# Substitutions in a nanobody directed at a nucleotidyltransferase substrate binding protein

The surface covered by the nanobody consists of two helical stretches and the loop that joins them, on a nucleotidyltransferase substrate binding protein from Gammaproteobacteria. The helices offer aromatic and aliphatic side chains interspersed with small residues, while the loop is largely polar.

Target sequence: MIDYSDFENSLKNLQRYHEAYKGGKHLADSNDLEELAQMGLIQSFEVCYETILKALRRHLTEDLGVTDPGNGAKLMFRTAGDNGLLSKNLDRWLNYVDARNTTSHDYSLEKLLYVLELIPKFIADAIELYQAVTGIEWES

Starting nanobody (VHH) sequence: EVQLVESGGGLVQAGESLRLSCAASGSIADVNITGWYRQPPGKQREGVAAIIGPDLAVYAESVKGRFAISKANAKNTVYLQMNSLRPEDTAVYYCKVDTKRGSYWGQGTQVTVSS

Computed backbone of the complex, before any changes:
């Protein structure tokens, strides 16, 4: 039986941190804590993304019997889509792969803001994937 | 309105530790962002560490691995544990909380690290 707790916990954390970030009144007193908070959100996104990749690979191989889910993240998500796990969201998942690669290489402000804009949609899509692989309804 | 009072500053030698406290007049359980700033002599105030929501701690690169931020909601207190202090850590340290209603600052506490 696959342990989905890392996926579940990292997604809960990302959701909570994103809501706290948006809920806080970020007055223009200083950009330094804003920047630190943004880096923290991106780190939380990275953690959640990696737990998804690990859980998805195990689900495809152990529960669905896929012998070769693909080498690399994009092929794995394409395989997940072929197995009905992503609804119609494959293109968005491929964008999240690109976003994750961006956070590994270059921290320009433009790229950071792009990744931050994806986080709300990533959370929604990750909830759908969680429900698809576990059969458990997400409780916020 | 939340009032914040910092304490725990003082004069220490390089390599020593200090723990700063920031006592809040009201509950900090629901604050969105809690943080510490510092103002070195002759320089602009800079961010040191923050907690996002309940427990996501983030740090400026210059203090990562040496400083630890925490909060004790039952005591309405935010802490900054400062280890392996260096002369360049000399500053007035301020705590700040961001809520949905506004941002609130403490009055500051002086930390002086001698070589």
């Amino acid at each position: 039986m696959i342990d989905y707790s890392d996926f579940e916990n990292s997604l809960k954390n990302l959701q909570r941190y994103h809501e706290a970030y948006k809920g806080g009144k970020h007055l223009a007193d200083s950009n330094d804590l804003e920047e630190l908070a943004q880096m923290g959100l991106i780190q939380s996104f990275e953690v959640c993304y990696e737990t998804i990749l690990k859980a998805l690979r195990r689900h495809l191989t152990e529960d669905l019997g896929v012998t070769d889910p693909g080498n690399g993240a994009k092929l794995m998500f394409r395989t997940a889509g072929d197995n009905g796990l992503l609804s119609k969201n494959l293109d968005r998942w491929l964008n999240y792969v690109d976003a994750r690669n961006t956070t590994s290489h270059d921290y320009s402000l433009e790229k950071l803001l792009y990744v931050l804009e994806l986080i709300p949609k990533f959370i929604a899509d990750a909830i759908e994937l969680y429900q698809a692989v576990t059969g458990i309804e997400w409780e916020s | 309105e939340v009032q914040l009072v910092e304490s725990g500053g003082g004069l220490v030698q390089a390599g020593e530790s200090l723990r700063l406290s920031c006592a809040a007049s009201g509950s900090i359980a629901d604050v969105n962002i809690t943080g510490w700033y510092r103002q070195p002599p002759g320089k602009q105030r800079e961010g040191v560490a923050a907690i996002i929501g309940p427990d996501l701690a983030v740090y400026a690169e210059s203090v990562k691995g040496r400083f630890a931020i925490s909060k004790a909601n039952a005591k309405n207190t935010v802490y900054l544990q400062m280890n392996s202090l260096r002369p360049e850590d000399t500053a007035v340290y301020y705590c700040k909380v961001d809520t949905k209603r506004g941002s609130y600052w403490g009055q500051g506490t002086q930390v002086t690290v001698s070589s």

Residues are numbered sequentially along each chain, without an antibody numbering scheme. Initially, the binder's CDR2 lies against the helices, while CDR1 and CDR3 reach the loop. All structures and effects described here derive from computational prediction of the complex and its interface, and none is measured. Each candidate is built from, and compared with, the best design so far, termed the baseline.

## Leucine in place of Val58

Val58, in the binder's CDR2, rests against target Leu36. The predicted binding call for leucine here is a large loss. The candidate yields no reliable bound structure, so crowding by the longer side chain is only a plausible explanation.

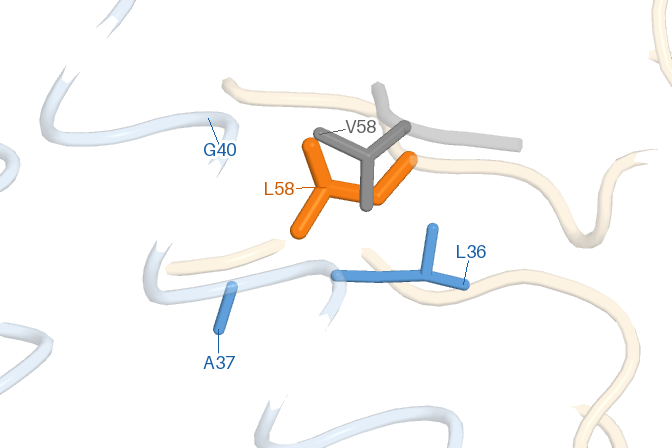
Leucine (orange) in place of binder Val58 (gray), with target Leu36, Ala37 and Gly40 (blue). Throughout, dashed lines are the polar contacts of just the one model drawn; the description keeps to bonds found in a majority of the models.

## Alanine in place of Gly102

Gly102, in CDR3, has no consistent partner on the target. The bottom line on alanine is poorer predicted binding. No dependable complex emerges, and contacts do not explain the loss, although glycine may permit a backbone conformation that the loop needs.

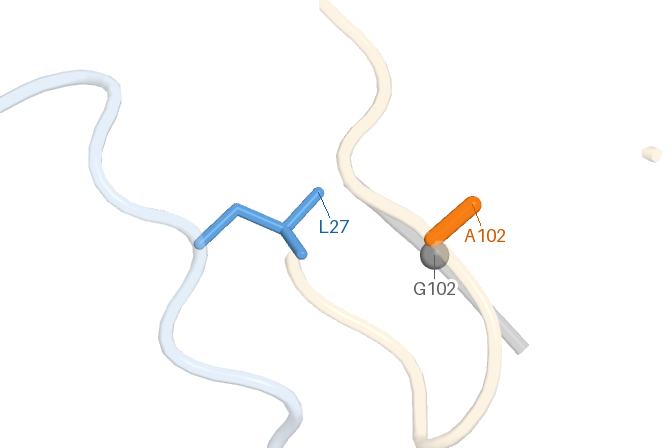
Alanine in place of Gly102, superimposed on the baseline pose, with target Leu27.

## Alanine in place of Asp55

Asp55, in CDR2, lies against target Tyr17 and hydrogen-bonds to it. Computed against the baseline, alanine is strongly negative for binding. The binder's placement becomes uncertain, perhaps because a methyl group cannot accept the tyrosine's hydrogen bond.

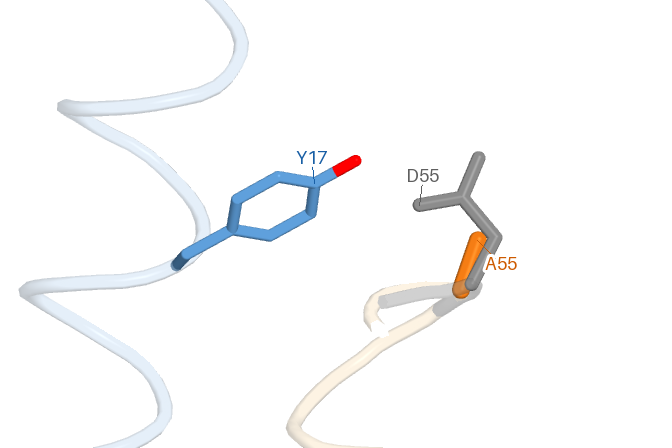
Alanine in place of Asp55, superimposed on the baseline pose, with target Tyr17.

## Valine in place of Leu56

Leu56, in CDR2, contacts target Tyr17 and Gly40, spanning both helices. For valine, the call is a large loss in predicted binding. No convincing pose results; a side chain branched at the β-carbon, next to the backbone, may fit this space poorly.

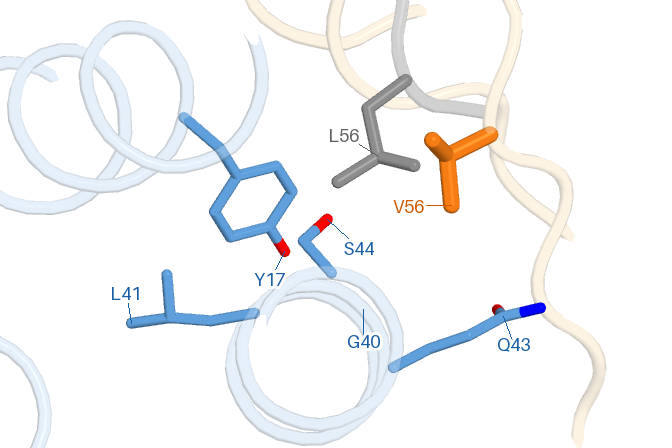
Valine in place of Leu56, with target Tyr17, Gly40, Leu41, Gln43 and Ser44.

## Isoleucine in place of Asp98

Asp98, in CDR3, only grazes target His26. The net result of isoleucine is greatly improved predicted binding, and this candidate becomes the baseline.

Ile98 settles against target Gly24. Elsewhere, binder Ala50 and Ile52 gain contacts with target Leu36 and Gly40 respectively, and binder Asp55 forms a salt bridge with target Arg16, although binder Tyr37 leaves target Leu33. A nonpolar side chain probably covers the glycine more favorably than a carboxylate, which is costly to remove from water.

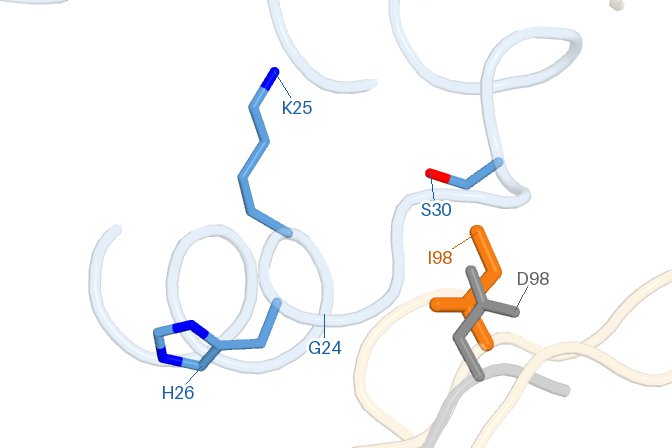
Isoleucine in place of Asp98, with target Gly24, Lys25, His26 and Ser30.

## Leucine in place of Ile33 and lysine in place of Ile52

Ile33, in CDR1, brushes target Leu33 and Ala37, while Ile52, in CDR2, sits against target Tyr17, Ala37 and Gly40. The computed outcome of the pair is strongly negative for binding, with no reliable pose. Burying lysine's charge in a nonpolar patch is a likely cause, but the two effects cannot be separated.

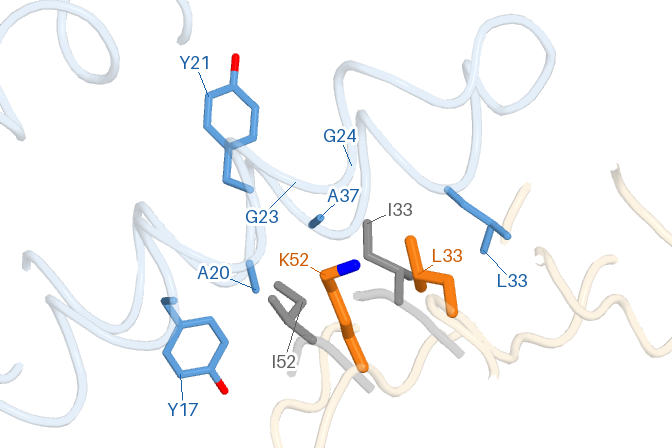
Lysine in place of Ile52 and leucine in place of Ile33, with target Tyr17, Ala20, Tyr21, Gly23, Gly24, Leu33 and Ala37.

## Phenylalanine in place of Ile52

Here binder Ile52, which meets target Tyr17, Ala37 and Gly40, changes alone. The predicted binding call for phenylalanine is a large loss. The complex cannot be modelled with confidence, suggesting that a rigid ring is too bulky for the space between the helices.

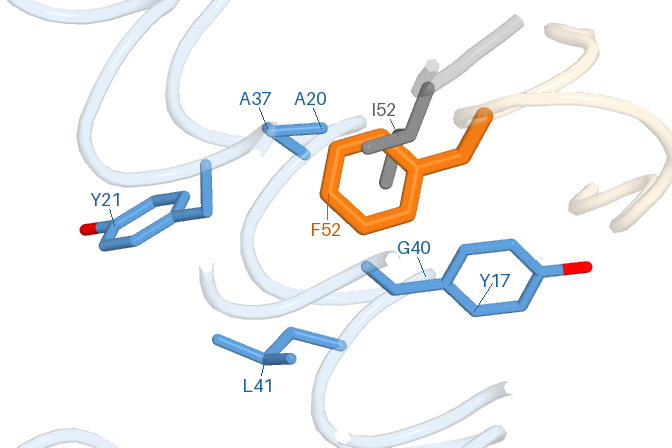
Phenylalanine in place of Ile52, with target Tyr17, Ala20, Tyr21, Ala37, Gly40 and Leu41.

## Threonine in place of Arg101

Arg101, in CDR3, makes marginal contact with target Leu27. On balance, threonine leaves predicted binding essentially unaffected, and the baseline keeps arginine. Thr101 finds no regular partner, consistent with a peripheral position.

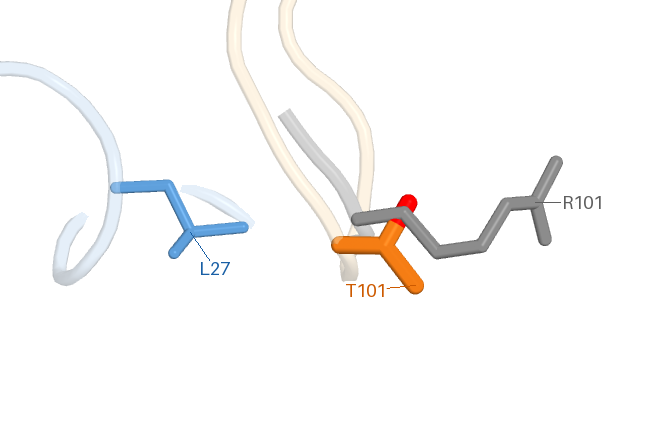
Threonine in place of Arg101, with target Leu27.

## Arginine in place of Val58

Binder Val58 now touches target Leu36 and Gly40. Computed against the baseline, arginine is strongly negative for binding. Yet it keeps both contacts, reaches target Met39 and hydrogen-bonds to target Gln43, while packing around target Leu33 increases. These contacts do not explain the loss; accommodating a long, charged side chain may cost more than they return.

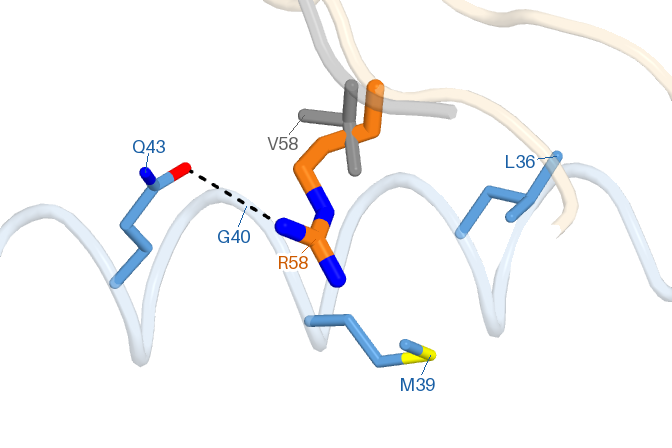
Arginine in place of Val58, with target Leu36, Met39, Gly40 and Gln43.

## Phenylalanine in place of Gly35

Gly35, in CDR1, scarcely reaches target Leu33. The call for phenylalanine is a large loss in modelled binding. The ring does meet that leucine, as does binder Tyr37, but binder Ala50, Asp55 and Lys96 lose their respective interactions with target Leu36, Arg16 and Leu33. The added bulk probably displaces neighboring parts of the interface.

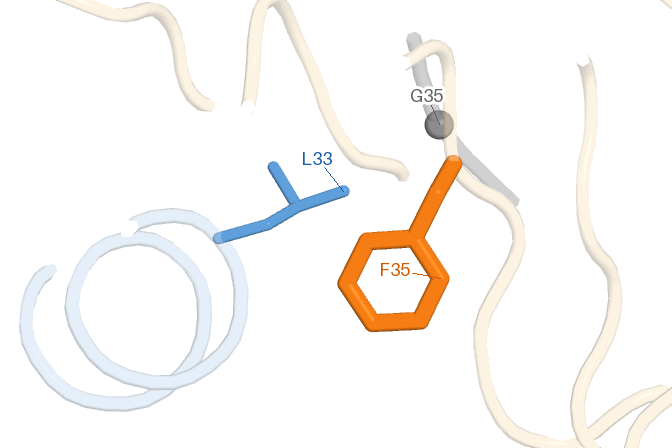
Phenylalanine in place of Gly35, with target Leu33.

## Leucine in place of Ile52

Binder Ile52 still contacts target Tyr17, Ala37 and Gly40. The bottom line on leucine is improved predicted binding, and the substitution is carried forward.

Leu52 retains target Tyr17 and Ala37 and exchanges Gly40 for Ala20, Tyr21 and Leu41, while binder Ile33 closes onto target Leu33. Moving the branch point outward apparently lets the same nonpolar volume fit more fully between the helices.

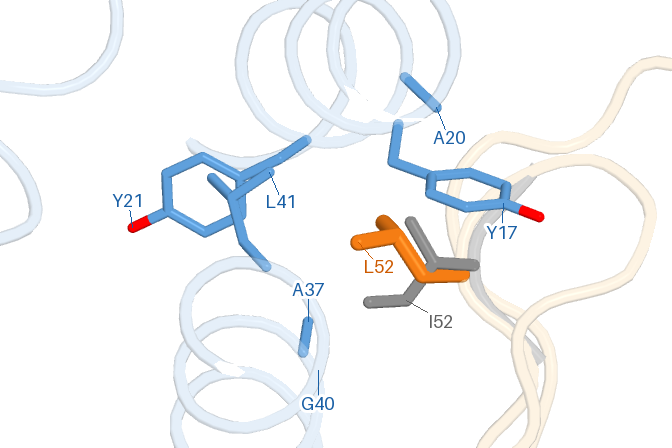
Leucine in place of Ile52, with target Tyr17, Ala20, Tyr21, Ala37, Gly40 and Leu41.

## Lysine in place of Asn32

Asn32, in CDR1, hydrogen-bonds to the backbone of target Ala20 and lies against target Ala20, Gly23 and Gly24. The computed outcome of lysine is strongly negative for binding. Lys32 keeps only the glycine contacts, and the salt bridge from framework Arg45 to target Asp32 disappears. The short amide probably meets the target backbone with a geometry that lysine cannot reproduce.

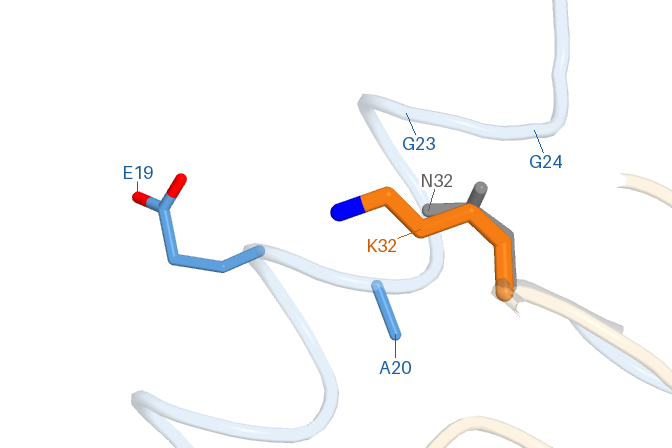
Lysine in place of Asn32, with target Glu19, Ala20, Gly23 and Gly24.

## Glutamate in place of Asp55 and lysine in place of Thr99

Binder Asp55 forms a salt bridge with target Arg16 and a hydrogen bond with target Tyr17; Thr99, in CDR3, skims target Gly24 and Leu27. The predicted binding call for the pair is a large loss. Glu55 preserves both polar interactions, and Lys99 remains near target Leu27. The contacts reveal neither a cause nor which substitution is responsible.

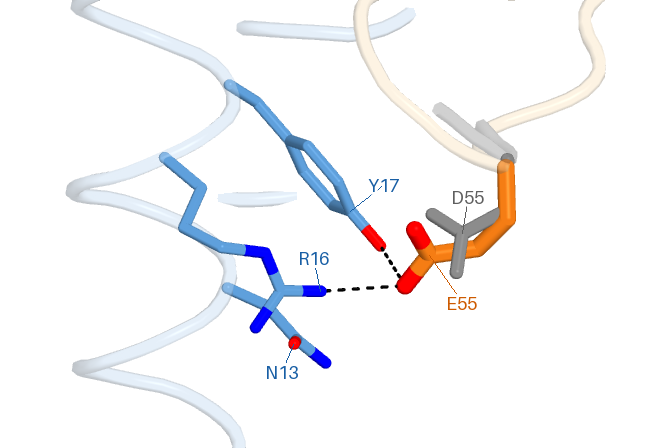
Glutamate in place of Asp55, with target Asn13, Arg16 and Tyr17.

## Histidine in place of Lys96

Lys96, in CDR3, engages the target through salt bridges to Asp29 and Asp32, a hydrogen bond to Ser30 and packing against Leu33. The net result of histidine is much poorer predicted binding. Only the leucine contact survives, and binder Arg45 also loses its salt bridge. Shorter and mostly neutral, histidine presumably cannot complement this acidic loop.

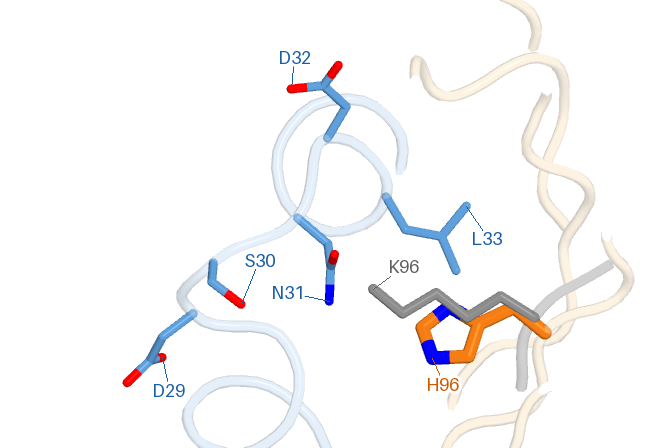
Histidine in place of Lys96, with target Asp29, Ser30, Asn31, Asp32 and Leu33.

## Serine in place of both Val58 and Lys100

Binder Val58 rests on target Leu36 and Gly40, while Lys100, in CDR3, grazes target Gly23 and Leu27. Computed against the baseline, the pair is positive for binding, and both substitutions are carried forward.

Ser58 stays against target Leu36 and hydrogen-bonds to the target backbone at Leu36 and Gly40. Ser100 only brushes target Gly23, Gly24 and Lys25. A small hydroxyl side chain plausibly suits the accessible helix backbone, although neither substitution is tested alone.

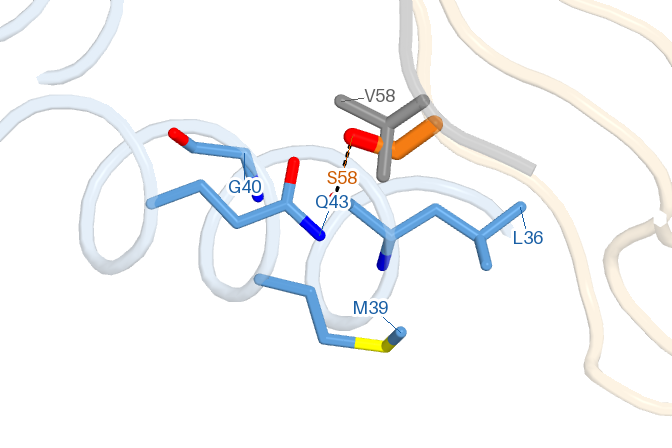
Serine in place of Val58, with target Leu36, Met39, Gly40 and Gln43.

## Valine in place of Asn32 and serine in place of Tyr59

Binder Asn32 bonds to the backbone of target Ala20 and touches target Gly24; Tyr59, in CDR2, lightly contacts target Leu36 and Met39. The call for the pair is a large loss in predicted binding. Val32 keeps the glycine contact without the hydrogen bond, Ser59 remains marginal, and binder Lys96 loses its bonds to target Ser30 and Asp32. Removing the amide may contribute, but its share is unresolved.

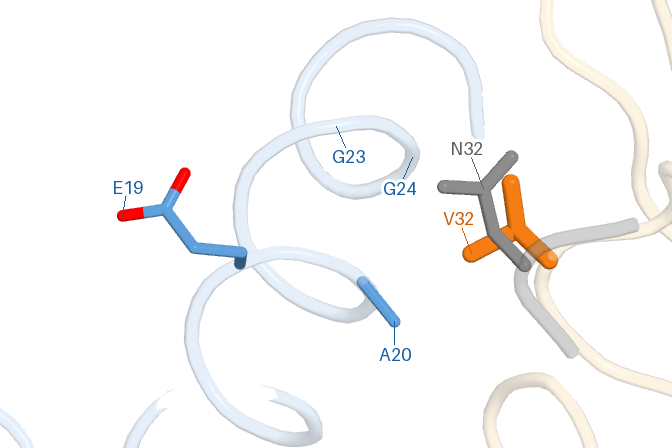
Valine in place of Asn32, with target Glu19, Ala20, Gly23 and Gly24.

## Isoleucine in place of Leu56

Binder Leu56 lies against target Tyr17 and Gly40. The bottom line on isoleucine is much poorer predicted binding. Ile56 keeps those partners and adds target Gln43 and Ser44, but binder Ile33 leaves target Tyr21, and binder Lys96 loses its bonds to target Ser30 and Asp32. Together with the valine result, this suggests that β-branching here disturbs how the binder sits.

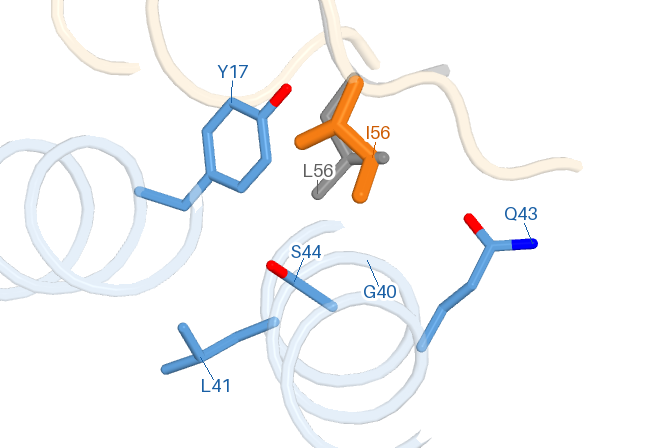
Isoleucine in place of Leu56, with target Tyr17, Gly40, Leu41, Gln43 and Ser44.

## The resulting design and the target's preferences

The best design combines leucine in place of Ile52, isoleucine in place of Asp98, and serine in place of both Val58 and Lys100. It is predicted to bind far better than the starting nanobody, and its interface is modelled with confidence.

Final sequence: EVQLVESGGGLVQAGESLRLSCAASGSIADVNITGWYRQPPGKQREGVAAILGPDLASYAESVKGRFAISKANAKNTVYLQMNSLRPEDTAVYYCKVITSRGSYWGQGTQVTVSS

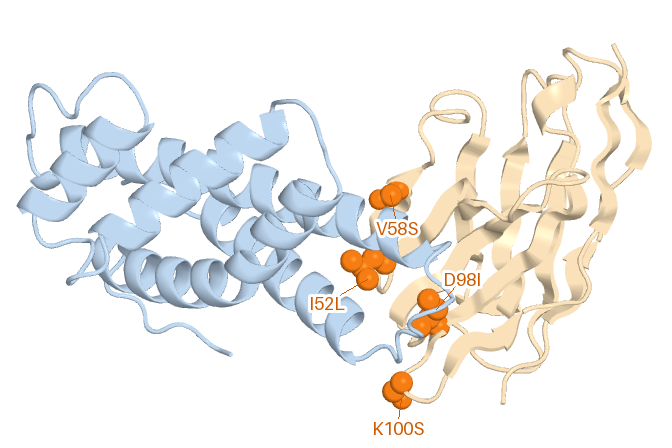
The final complex, with the target pale blue, the binder pale orange and side chains that differ from the start as orange spheres.

Against the helices, the predictions favor closely fitted aliphatic side chains: leucine at binder positions 52 and 56, supported by Ile33 and Ala50. Short polar residues border this core, with binder Asn32 and Ser58 bonding to target backbone and binder Asp55 to target Tyr17. At the loop, they favor a nonpolar residue at binder position 98, over target Gly24 and Glu34, and positive charge from binder Lys96 and Arg45 facing target Asp32.

The predictions disfavor added bulk at binder positions 35, 52 and 58, β-branching at 56, alanine in place of Gly102, and removal of the polar interactions at 32, 55 and 96. Additional contacts alone are a poor guide: the favored side chains fit the available space and match its chemistry.